# Reading the interface between a minibinder and a hemerythrin domain

The target is a hemerythrin domain-containing protein: MTEKYANGAQSPAGELALLCASPFDWLASEYDRLKWACVRLQATVFDDDLLVSMVTSWLRSDIRLHIAQERDELIPFLMERTESDDDVSAFVERLQKNYSLAEVQVEHLLGFMANKTIVPMALRDDILHLAACERQHLALFSAIGLPLLRLRTPTMELGLLSDRLASGRGWALSSISRQLN

The starting minibinder has 92 residues: MEYSFEEVFEIVREKLLSFFESEEELSEFFEELKKDFNNPSVKKYFGGKKDGGLDSLAEFLWQFLTDEEIDELFELLDSDDFDEEEAKKIFR

Here is the predicted structure of the unmutated complex.
Amino acid sequence: MTEKYANGAQSPAGELALLCASPFDWLASEYDRLKWACVRLQATVFDDDLLVSMVTSWLRSDIRLHIAQERDELIPFLMERTESDDDVSAFVERLQKNYSLAEVQVEHLLGFMANKTIVPMALRDDILHLAACERQHLALFSAIGLPLLRLRTPTMELGLLSDRLASGRGWALSSISRQLN
Amino acid sequence: MEYSFEEVFEIVREKLLSFFESEEELSEFFEELKKDFNNPSVKKYFGGKKDGGLDSLAEFLWQFLTDEEIDELFELLDSDDFDEEEAKKIFR
């Protein structure tokens, strides 16, 4: 498999530059990458030689990181900026339930795959189910969550959103900022 | 041609079903999505311009359909001789 389908092949400086320039364009690109990761896994989930290392990478680097980004950065950012007519409580409650269910599924899979090289056939349906749930969630957040964030994020606060997303990823946003200034 | 979120969803329903465990699960997801689109702020964002609702629907559909399928869907919806049942067959 070529590294062009693994986000780890992209330079952090290039991703950081896009994030600084347009956090919403970066988010759209990230959601597309996450969809693609799910599509590739769904296509190979029943292959006899499906590697635990491949699924583990997807669980930790794609699903968990994405959940943390939404739960710890995007949702709080939105909730600090909602207005009375947004009425987002039911939507946010549904997202929080989805995160809790996904974390249980991730922990289940990681536990049963521990110390194995090939994914047991008994887990393949569970992996397929989680991938489908992830795509449903990506669709929901892209259609509802991101538009609400766009509506409620003033232009002057785009840099703050970029900072929070970069910090959650461990990227050094300040080094690019110092260079440009 | 005017079309609603429900009309487009019915056209692509069979295609979307392959991403859900059951028709019941898909129907529940659709009903929750309808509630979200009826949220006043979401409606303002997507319904404030004539084409804004289509952008929201396209954003949702791109998680499930290819770019080619999206282009084909909107070509069919814009056709003077649009036939919903034929469209459903294309998006099975």
């Amino acid at each position: 498999m070529t590294e062009k389908y693994a986000n780890g092949a992209q330079s952090p400086a290039g991703e950081l530059a896009l994030l600084c320039a347009s956090p919403f364009d970066w988010l759209a690109s990230e959601y597309d990458r996450l969809k693609w990761a799910c599509v590739r896994l769904q296509a190979t989930v029943f292959d006899d030689d499906l590697l635990v290392s491949m699924v583990t990478s997807w669980l930790r680097s794609d699903i968990r990181l994405h959940i943390a980004q939404e739960r710890d950065e995007l949702i709080p950012f939105l909730m600090e900026r909602t207005e009375s007519d947004d009425d987002v409580s039911a939507f946010v409650e549904r997202l929080q339930k989805n995160y809790s269910l996904a974390e249980v599924q991730v922990e289940h899979l990681l536990g049963f795959m521990a110390n194995k090289t090939i994914v047991p056939m008994a887990l393949r349906d569970d992996i397929l189910h989680l991938a489908a749930c992830e795509r449903q969630h990506l669709a929901l957040f892209s259609a509802i969550g991101l538009p609400l964030l766009r509506l409620r994020t003033p232009t002057m606060e785009l840099g703050l959103l970029s900072d929070r997303l970069a910090s959650g990823r461990g990227w050094a946003l300040s080094s690019i900022s110092r260079q440009l200034n | 041609m005017e079309y609603s979120f429900e009309e487009v969803f019915e056209i692509v329903r069979e295609k979307l079903l392959s991403f859900f465990e059951s028709e019941e699960e898909l129907s529940e997801f659709f009903e929750e999505l309808k509630k979200d689109f009826n949220n006043p702020s979401v409606k303002k964002y997507f319904g404030g311009k004539k084409d804004g609702g289509l952008d929201s629907l396209a954003e949702f559909l791109w998680q499930f359909l290819t770019d080619e399928e999206i282009d084909e869907l909107f070509e069919l919806l814009d056709s003077d001789d649009f036939d919903e049942e034929e469209a459903k067959k294309i998006f099975r």

The site is mostly helical. It centres on the target's stretch from H129 to R150, with the target's K35, R94 and loop residue D86 nearby. All structures here are predicted, and every outcome is computed from them rather than measured. Each variant is built on, and compared with, the best design so far.

## N to S at position 39, Y to S at 45, F to Q at 64

The binder's N39 hydrogen-bonds to the backbone of target D86, its Y45 rests on target P147 and R150, and its F64 meets target Q136 and A139. Would these substitutions likely compromise its hold?

Yes, the hold probably loosens, and the starting design stays. No reliable pose emerges. Losing two aromatic rings is a plausible cause, but no single substitution can be blamed.

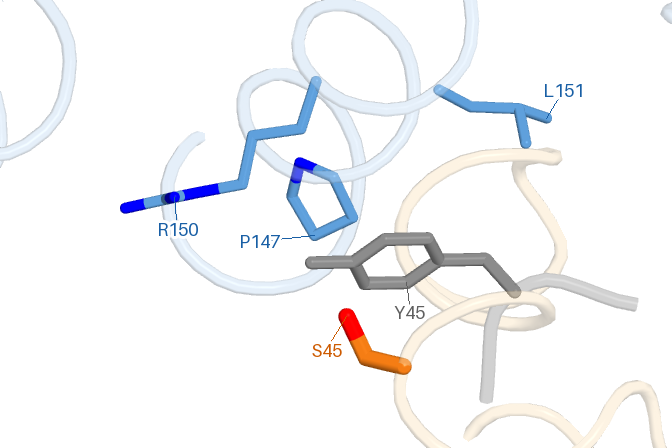
Y to S at position 45, overlaid on the earlier pose near target P147, R150 and L151, with the old side chain gray, the new one orange and target residues blue. Dashes in these pictures mark polar contacts in a single prediction; only those that persist from model to model count as bonds in the text.

## Q to F at position 63

Q63, in binder helix 4, lies against target K35, L138 and A139, and makes a backbone hydrogen bond to target R135. Is this variant predicted to strengthen or weaken binding?

It is predicted to strengthen it, and the substitution is kept. F63 retains those contacts and adds target Y31 and S142. The ring probably fills this largely nonpolar patch better than a flexible amide does.

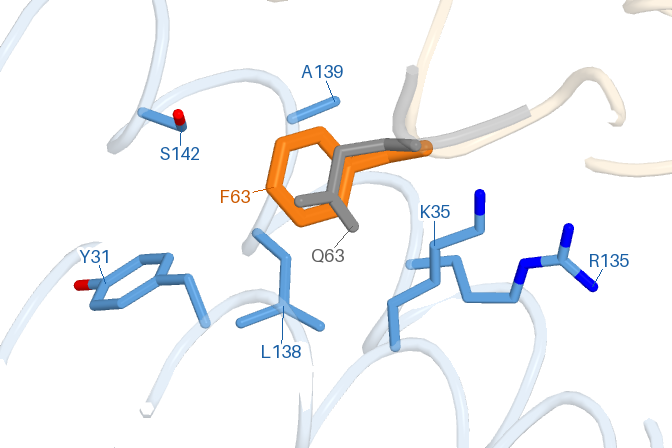
Q to F at position 63, among target Y31, K35, R135, L138, A139 and S142.

## E to L at position 21, F to Y at 37, V to A at 42

The binder's loop residue E21 touches target H129, its F37 sits on target A143 and I144, and its V42 on target I144 and L148. How would you characterise the impact on the bound state?

The modelled bound state is greatly destabilised, and the variant is dropped. Its placement is uncertain. A lost charge, an added hydroxyl and a smaller nonpolar side chain could each contribute.

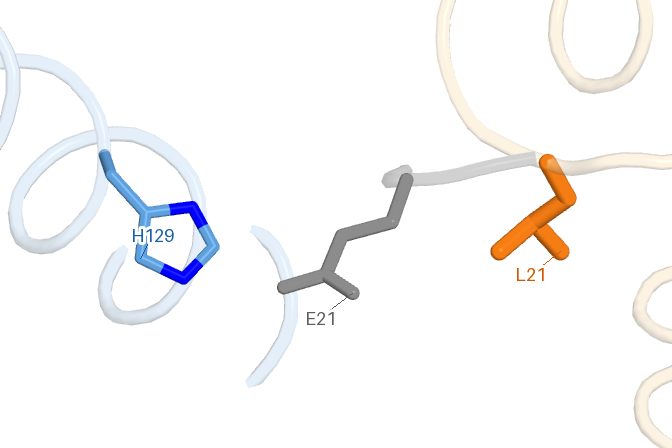
E to L at position 21, overlaid on the earlier pose beside target H129.

## E to D at position 21, S to L at 41

The binder's E21 touches target H129, while S41 in its helix 3 hydrogen-bonds to target D86. Would this pair likely compromise the hold?

Yes, probably severely, so it is set aside. The prediction settles on no dependable arrangement, leaving no contacts to explain the loss.

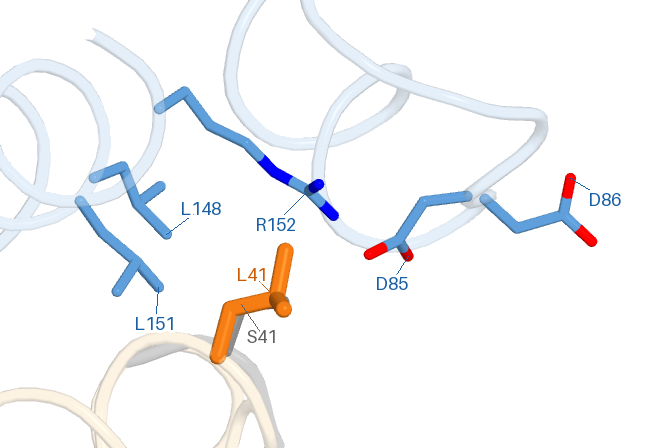
S to L at position 41, near target D85, D86, L148, L151 and R152.

## V to W at position 42

V42, in binder helix 3, rests on target I144 and L148. Is tryptophan predicted to strengthen or weaken binding?

Neither; predicted binding stays about the same, and valine remains. W42 also reaches target D87 and V88, while the binder gains a few contacts elsewhere and its E32 stops packing against target R94. There seems to be room for bulk here, but little reward.

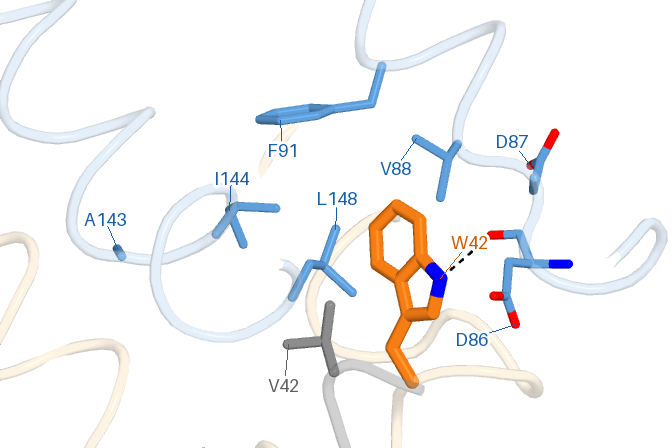
V to W at position 42, near target D87, V88, I144 and L148.

## F to N at position 60

F60, in binder helix 4, covers target A139. How would you characterise this substitution's impact on the bound state?

The predicted bound state is strongly destabilised, so F60 stays. The variant cannot be placed with confidence. Asparagine is probably too small and polar to cover the alanine, and the ring may also support the binder's own fold.

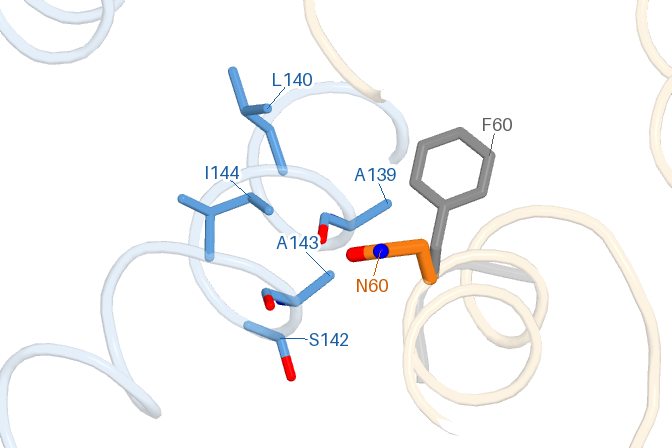
F to N at position 60, overlaid on the earlier pose near target A139, L140 and A143.

## S to F at position 56

S56, in binder helix 4, only grazes target A143. Would phenylalanine likely compromise the hold?

Unlikely; the hold would probably tighten, and F56 is carried forward. It packs against target A143 and I144, although the binder's F37 loses its contact with I144. The ring probably buries nonpolar surface that serine is too short to cover.

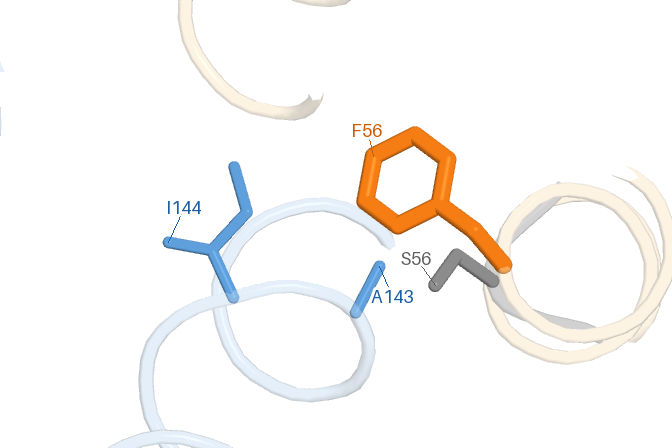
S to F at position 56, beside target A143 and I144.

## Y to F at position 45

Y45, in binder helix 3, lies on target P147 and R150. Is removing its hydroxyl predicted to strengthen or weaken binding?

Neither; predicted binding hardly moves, and tyrosine remains. F45 keeps both contacts, suggesting that the ring does the work. Elsewhere, binder W62 gains a hydrogen bond to target D32.

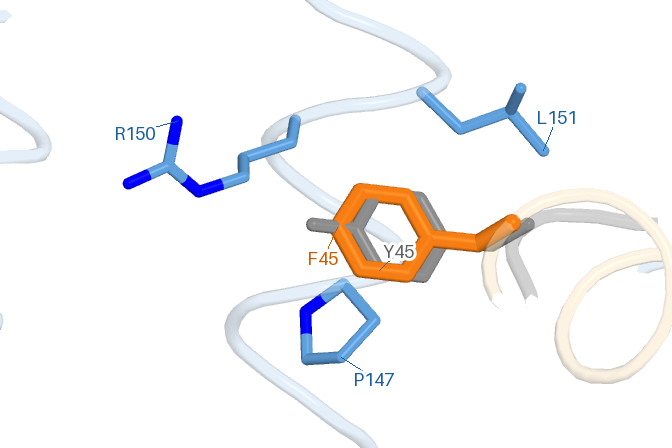
Y to F at position 45, near target P147, R150 and L151.

## S to L at position 41, F to Y at 46

In binder helix 3, S41 hydrogen-bonds to and touches target D86, and F46 rests on target P147. What is this pair's impact on the bound state?

The modelled bound state is stabilised, and both substitutions are kept. L41 gives up the hydrogen bond but packs against target D86, L148, L151 and R152. Y46 stays on P147 and hydrogen-bonds to the backbone of target A143. The binder's N39 and Y45 also gain contacts.

Broader nonpolar coverage and the new hydroxyl's bond may both help, but their shares cannot be separated. Leucine at 41 is evidently acceptable here, despite the earlier variant containing it.

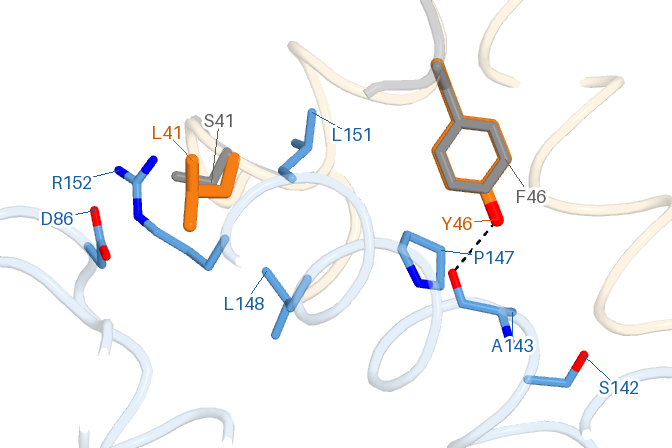
S to L at position 41 and F to Y at 46, near target D86, A143, P147, L148, L151 and R152.

## Y to S at position 3

Y3, in a loop at the start of the binder, has no lasting contact with the target. Would serine likely compromise the hold?

Unlikely; the hold probably stays the same, and the substitution is not adopted. S3 makes no lasting contact either, so the position appears to lie outside the interface.

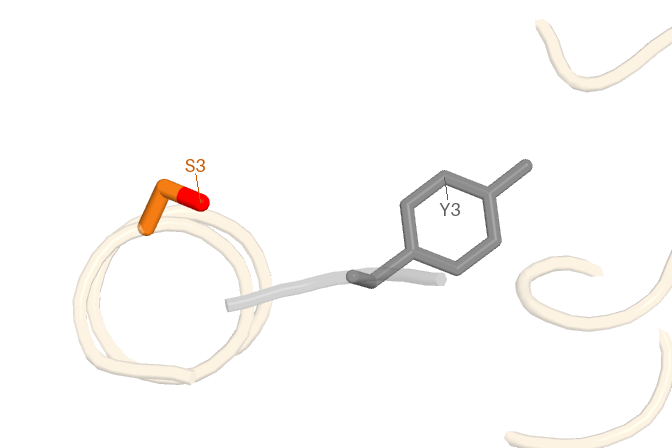
Y to S at position 3, with the old binder overlaid on the new pose and no target residue near enough to draw.

## L to Q at position 33

L33, in binder helix 2, just brushes target L140 and I144. Is glutamine predicted to strengthen or weaken binding?

It is predicted to weaken it, so leucine stays. Q33 brushes the same residues, and binder F29 gains contact with target Q136, so the contacts do not explain the decline. Leucine may support the binder's packing beside this nonpolar surface.

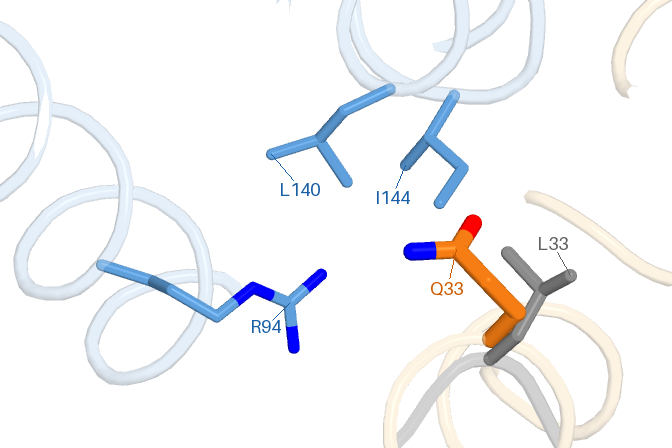
L to Q at position 33, near target R94, L140 and I144.

## I to V at position 11, E to D at 21, W to K at 62

The binder's I11 has no persistent target contact. Its E21 touches and hydrogen-bonds to target H129, and its W62 hydrogen-bonds to target D32, with a backbone bond to target K35. How do these substitutions affect the bound state?

The predicted bound state is stabilised, and all three are carried forward. V11 remains off the interface, D21 keeps only the bond to H129, and K62 only the bond to K35. Binder V42 regains contact with target I144 and L148.

These shifts do not clearly explain the gain or single out a substitution. With D21 and L41 now together in an improved design, their earlier poor showing seems to depend on the surrounding sequence.

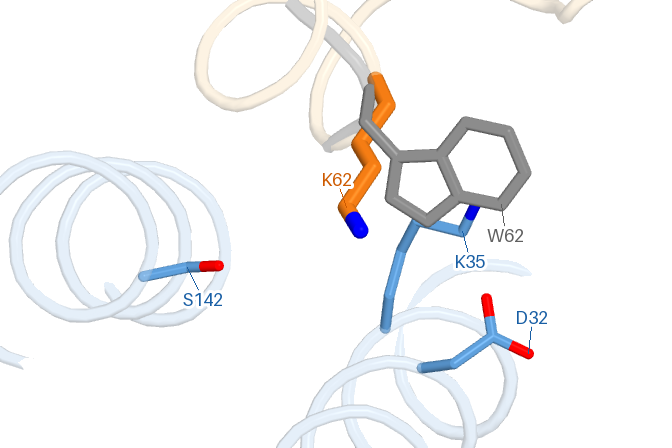
W to K at position 62, near target D32, K35 and S142.

## V to I at position 42

The binder's V42 sits against target I144 and L148. Would isoleucine likely compromise the hold?

Unlikely; the hold is probably much the same, and valine is retained. I42 meets the same pair, while binder E32 loses its packing against target R94. As with tryptophan, extra size seems to add little.

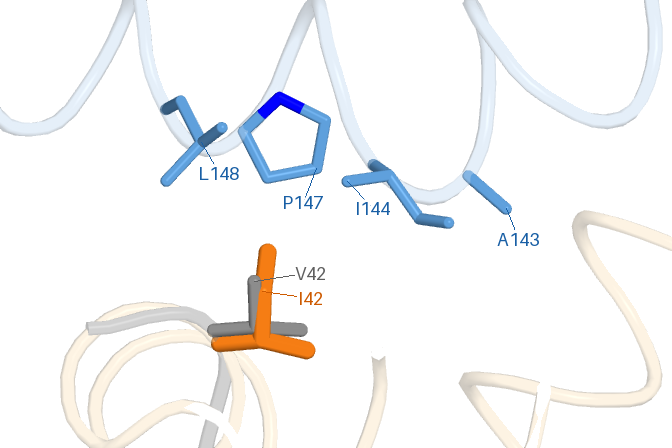
V to I at position 42, near target A143, I144, P147 and L148.

## F to L at position 29

F29, in binder helix 2, leans on target Q136. Is leucine predicted to strengthen or weaken binding?

Neither; predicted binding is about level, and F29 stays. L29 merely skims target R94, and binder V42 loses contact with target I144 and L148. The ring's contact with Q136 therefore looks dispensable.

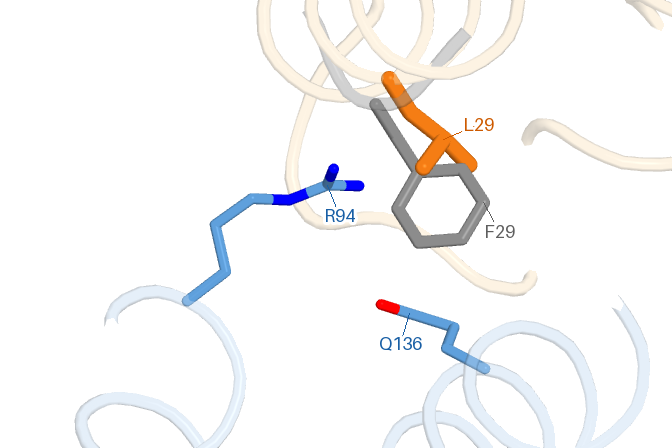
F to L at position 29, near target R94 and Q136.

## D to F at position 36, F to E at 63, F to I at 64

D36, in binder helix 2, forms a salt bridge with target R94 and touches target F91 and I144. The binder's F63 fills the patch around target Y31, K35 and L138, and its F64 lies on target R135, Q136 and A139. How would you characterise the impact on the bound state?

The modelled bound state is heavily destabilised, and the variant is discarded. F36 adds target A90 and L140 but loses the salt bridge. E63 touches only target A139 and S142, while I64 keeps Q136 and A139 and makes a backbone hydrogen bond to R135. The binder's F19 and E59 lose hydrogen bonds to target Q136 and S142, respectively.

The new nonpolar contacts apparently cannot offset these losses, though no substitution is tested alone.

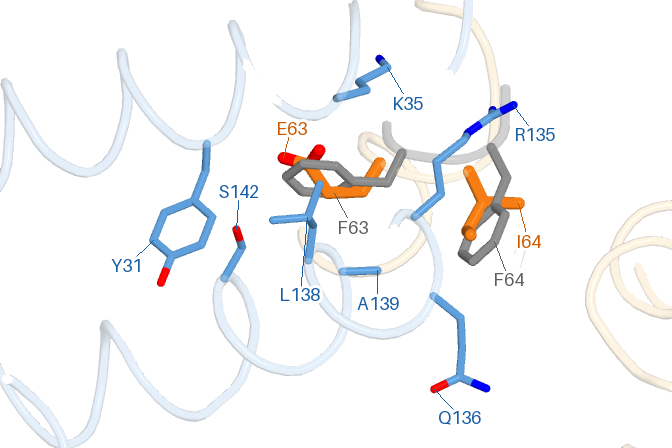
F to E at position 63 and F to I at 64, near target Y31, K35, R135, Q136, L138 and A139.

## F to R at position 63

The binder's F63 packs against target Y31, K35, L138, A139 and S142, with a backbone hydrogen bond to target R135. Would arginine likely compromise the hold?

Yes, it likely would, so phenylalanine stays. R63 keeps Y31, L138, A139 and the backbone bond, and hydrogen-bonds to S142, but no longer packs against K35. New backbone bonds from binder F64 and L65 do not compensate. As the comparison with glutamine suggests, the patch probably prefers a nonpolar ring, and a positive charge may sit poorly near K35 and R135.

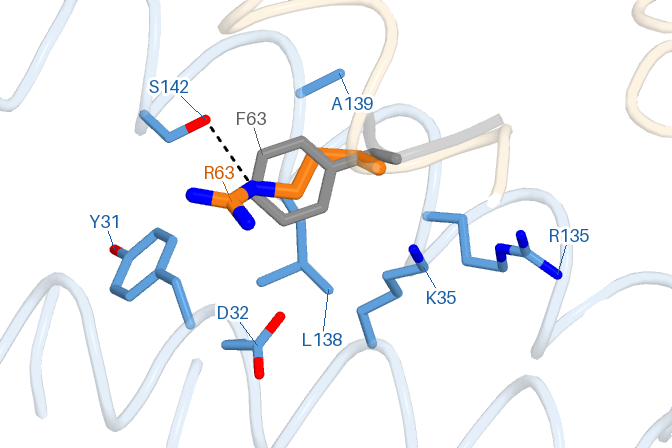
F to R at position 63, among target Y31, K35, R135, L138, A139 and S142.

## S to I at position 4, S to Q at 18, E to Q at 69

The binder's S4 in a loop, S18 in helix 1 and E69 in helix 5 all lack consistent target contacts. Is this variant predicted to strengthen or weaken binding?

Neither; predicted binding is essentially unchanged, and none is adopted. Of the new residues, only Q18 reaches the target, grazing A132, while binder V42 loses contact with target I144. These positions seem too peripheral to matter much.

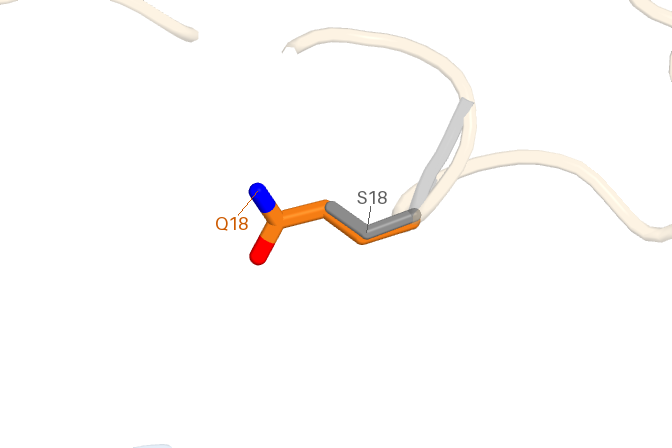
S to Q at position 18, with no target residue near enough to draw.

## The best design and what the target wants

The best design overall has this sequence: MEYSFEEVFEVVREKLLSFFDSEEELSEFFEELKKDFNNPLVKKYYGGKKDGGLDFLAEFLKFFLTDEEIDELFELLDSDDFDEEEAKKIFR

It carries I to V at position 11, E to D at 21, S to L at 41, F to Y at 46, S to F at 56, W to K at 62 and Q to F at 63. Its interface is modelled with confidence, and it is predicted to bind far better than the starting design.

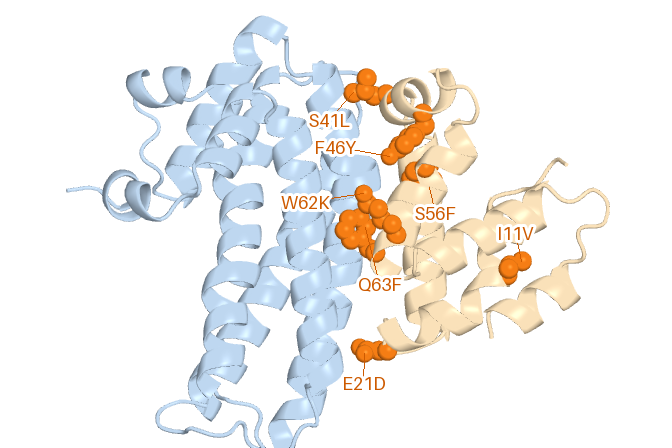
The final complex, with the target pale blue, the binder pale orange and side chains that differ from the start as orange spheres.

The predictions favor aromatic rings along binder helix 4: F56 on target A143 and I144, F60 on target A139, and F63 between target Y31, K35 and L138. Each beats a polar alternative in a single substitution. The binder's F64 completes the row, though it is never tested alone.

In binder helix 3, they favor L41 and Y46 as a pair, covering target P147, L148 and L151 and bonding to the target's backbone. Either Y or F serves at position 45, and V is enough at 42. Around this core, the model retains polar links from binder D21 to target H129, and from binder E32 and D36 to target R94, although their individual worth is untested.

The predictions argue against polar replacements at binder positions 33, 56, 60 and 63, and against stripping several interface rings at once. Extra bulk pays where it covers nonpolar target surface, as at position 56, but added contacts alone, as at 42, do not ensure stronger predicted binding.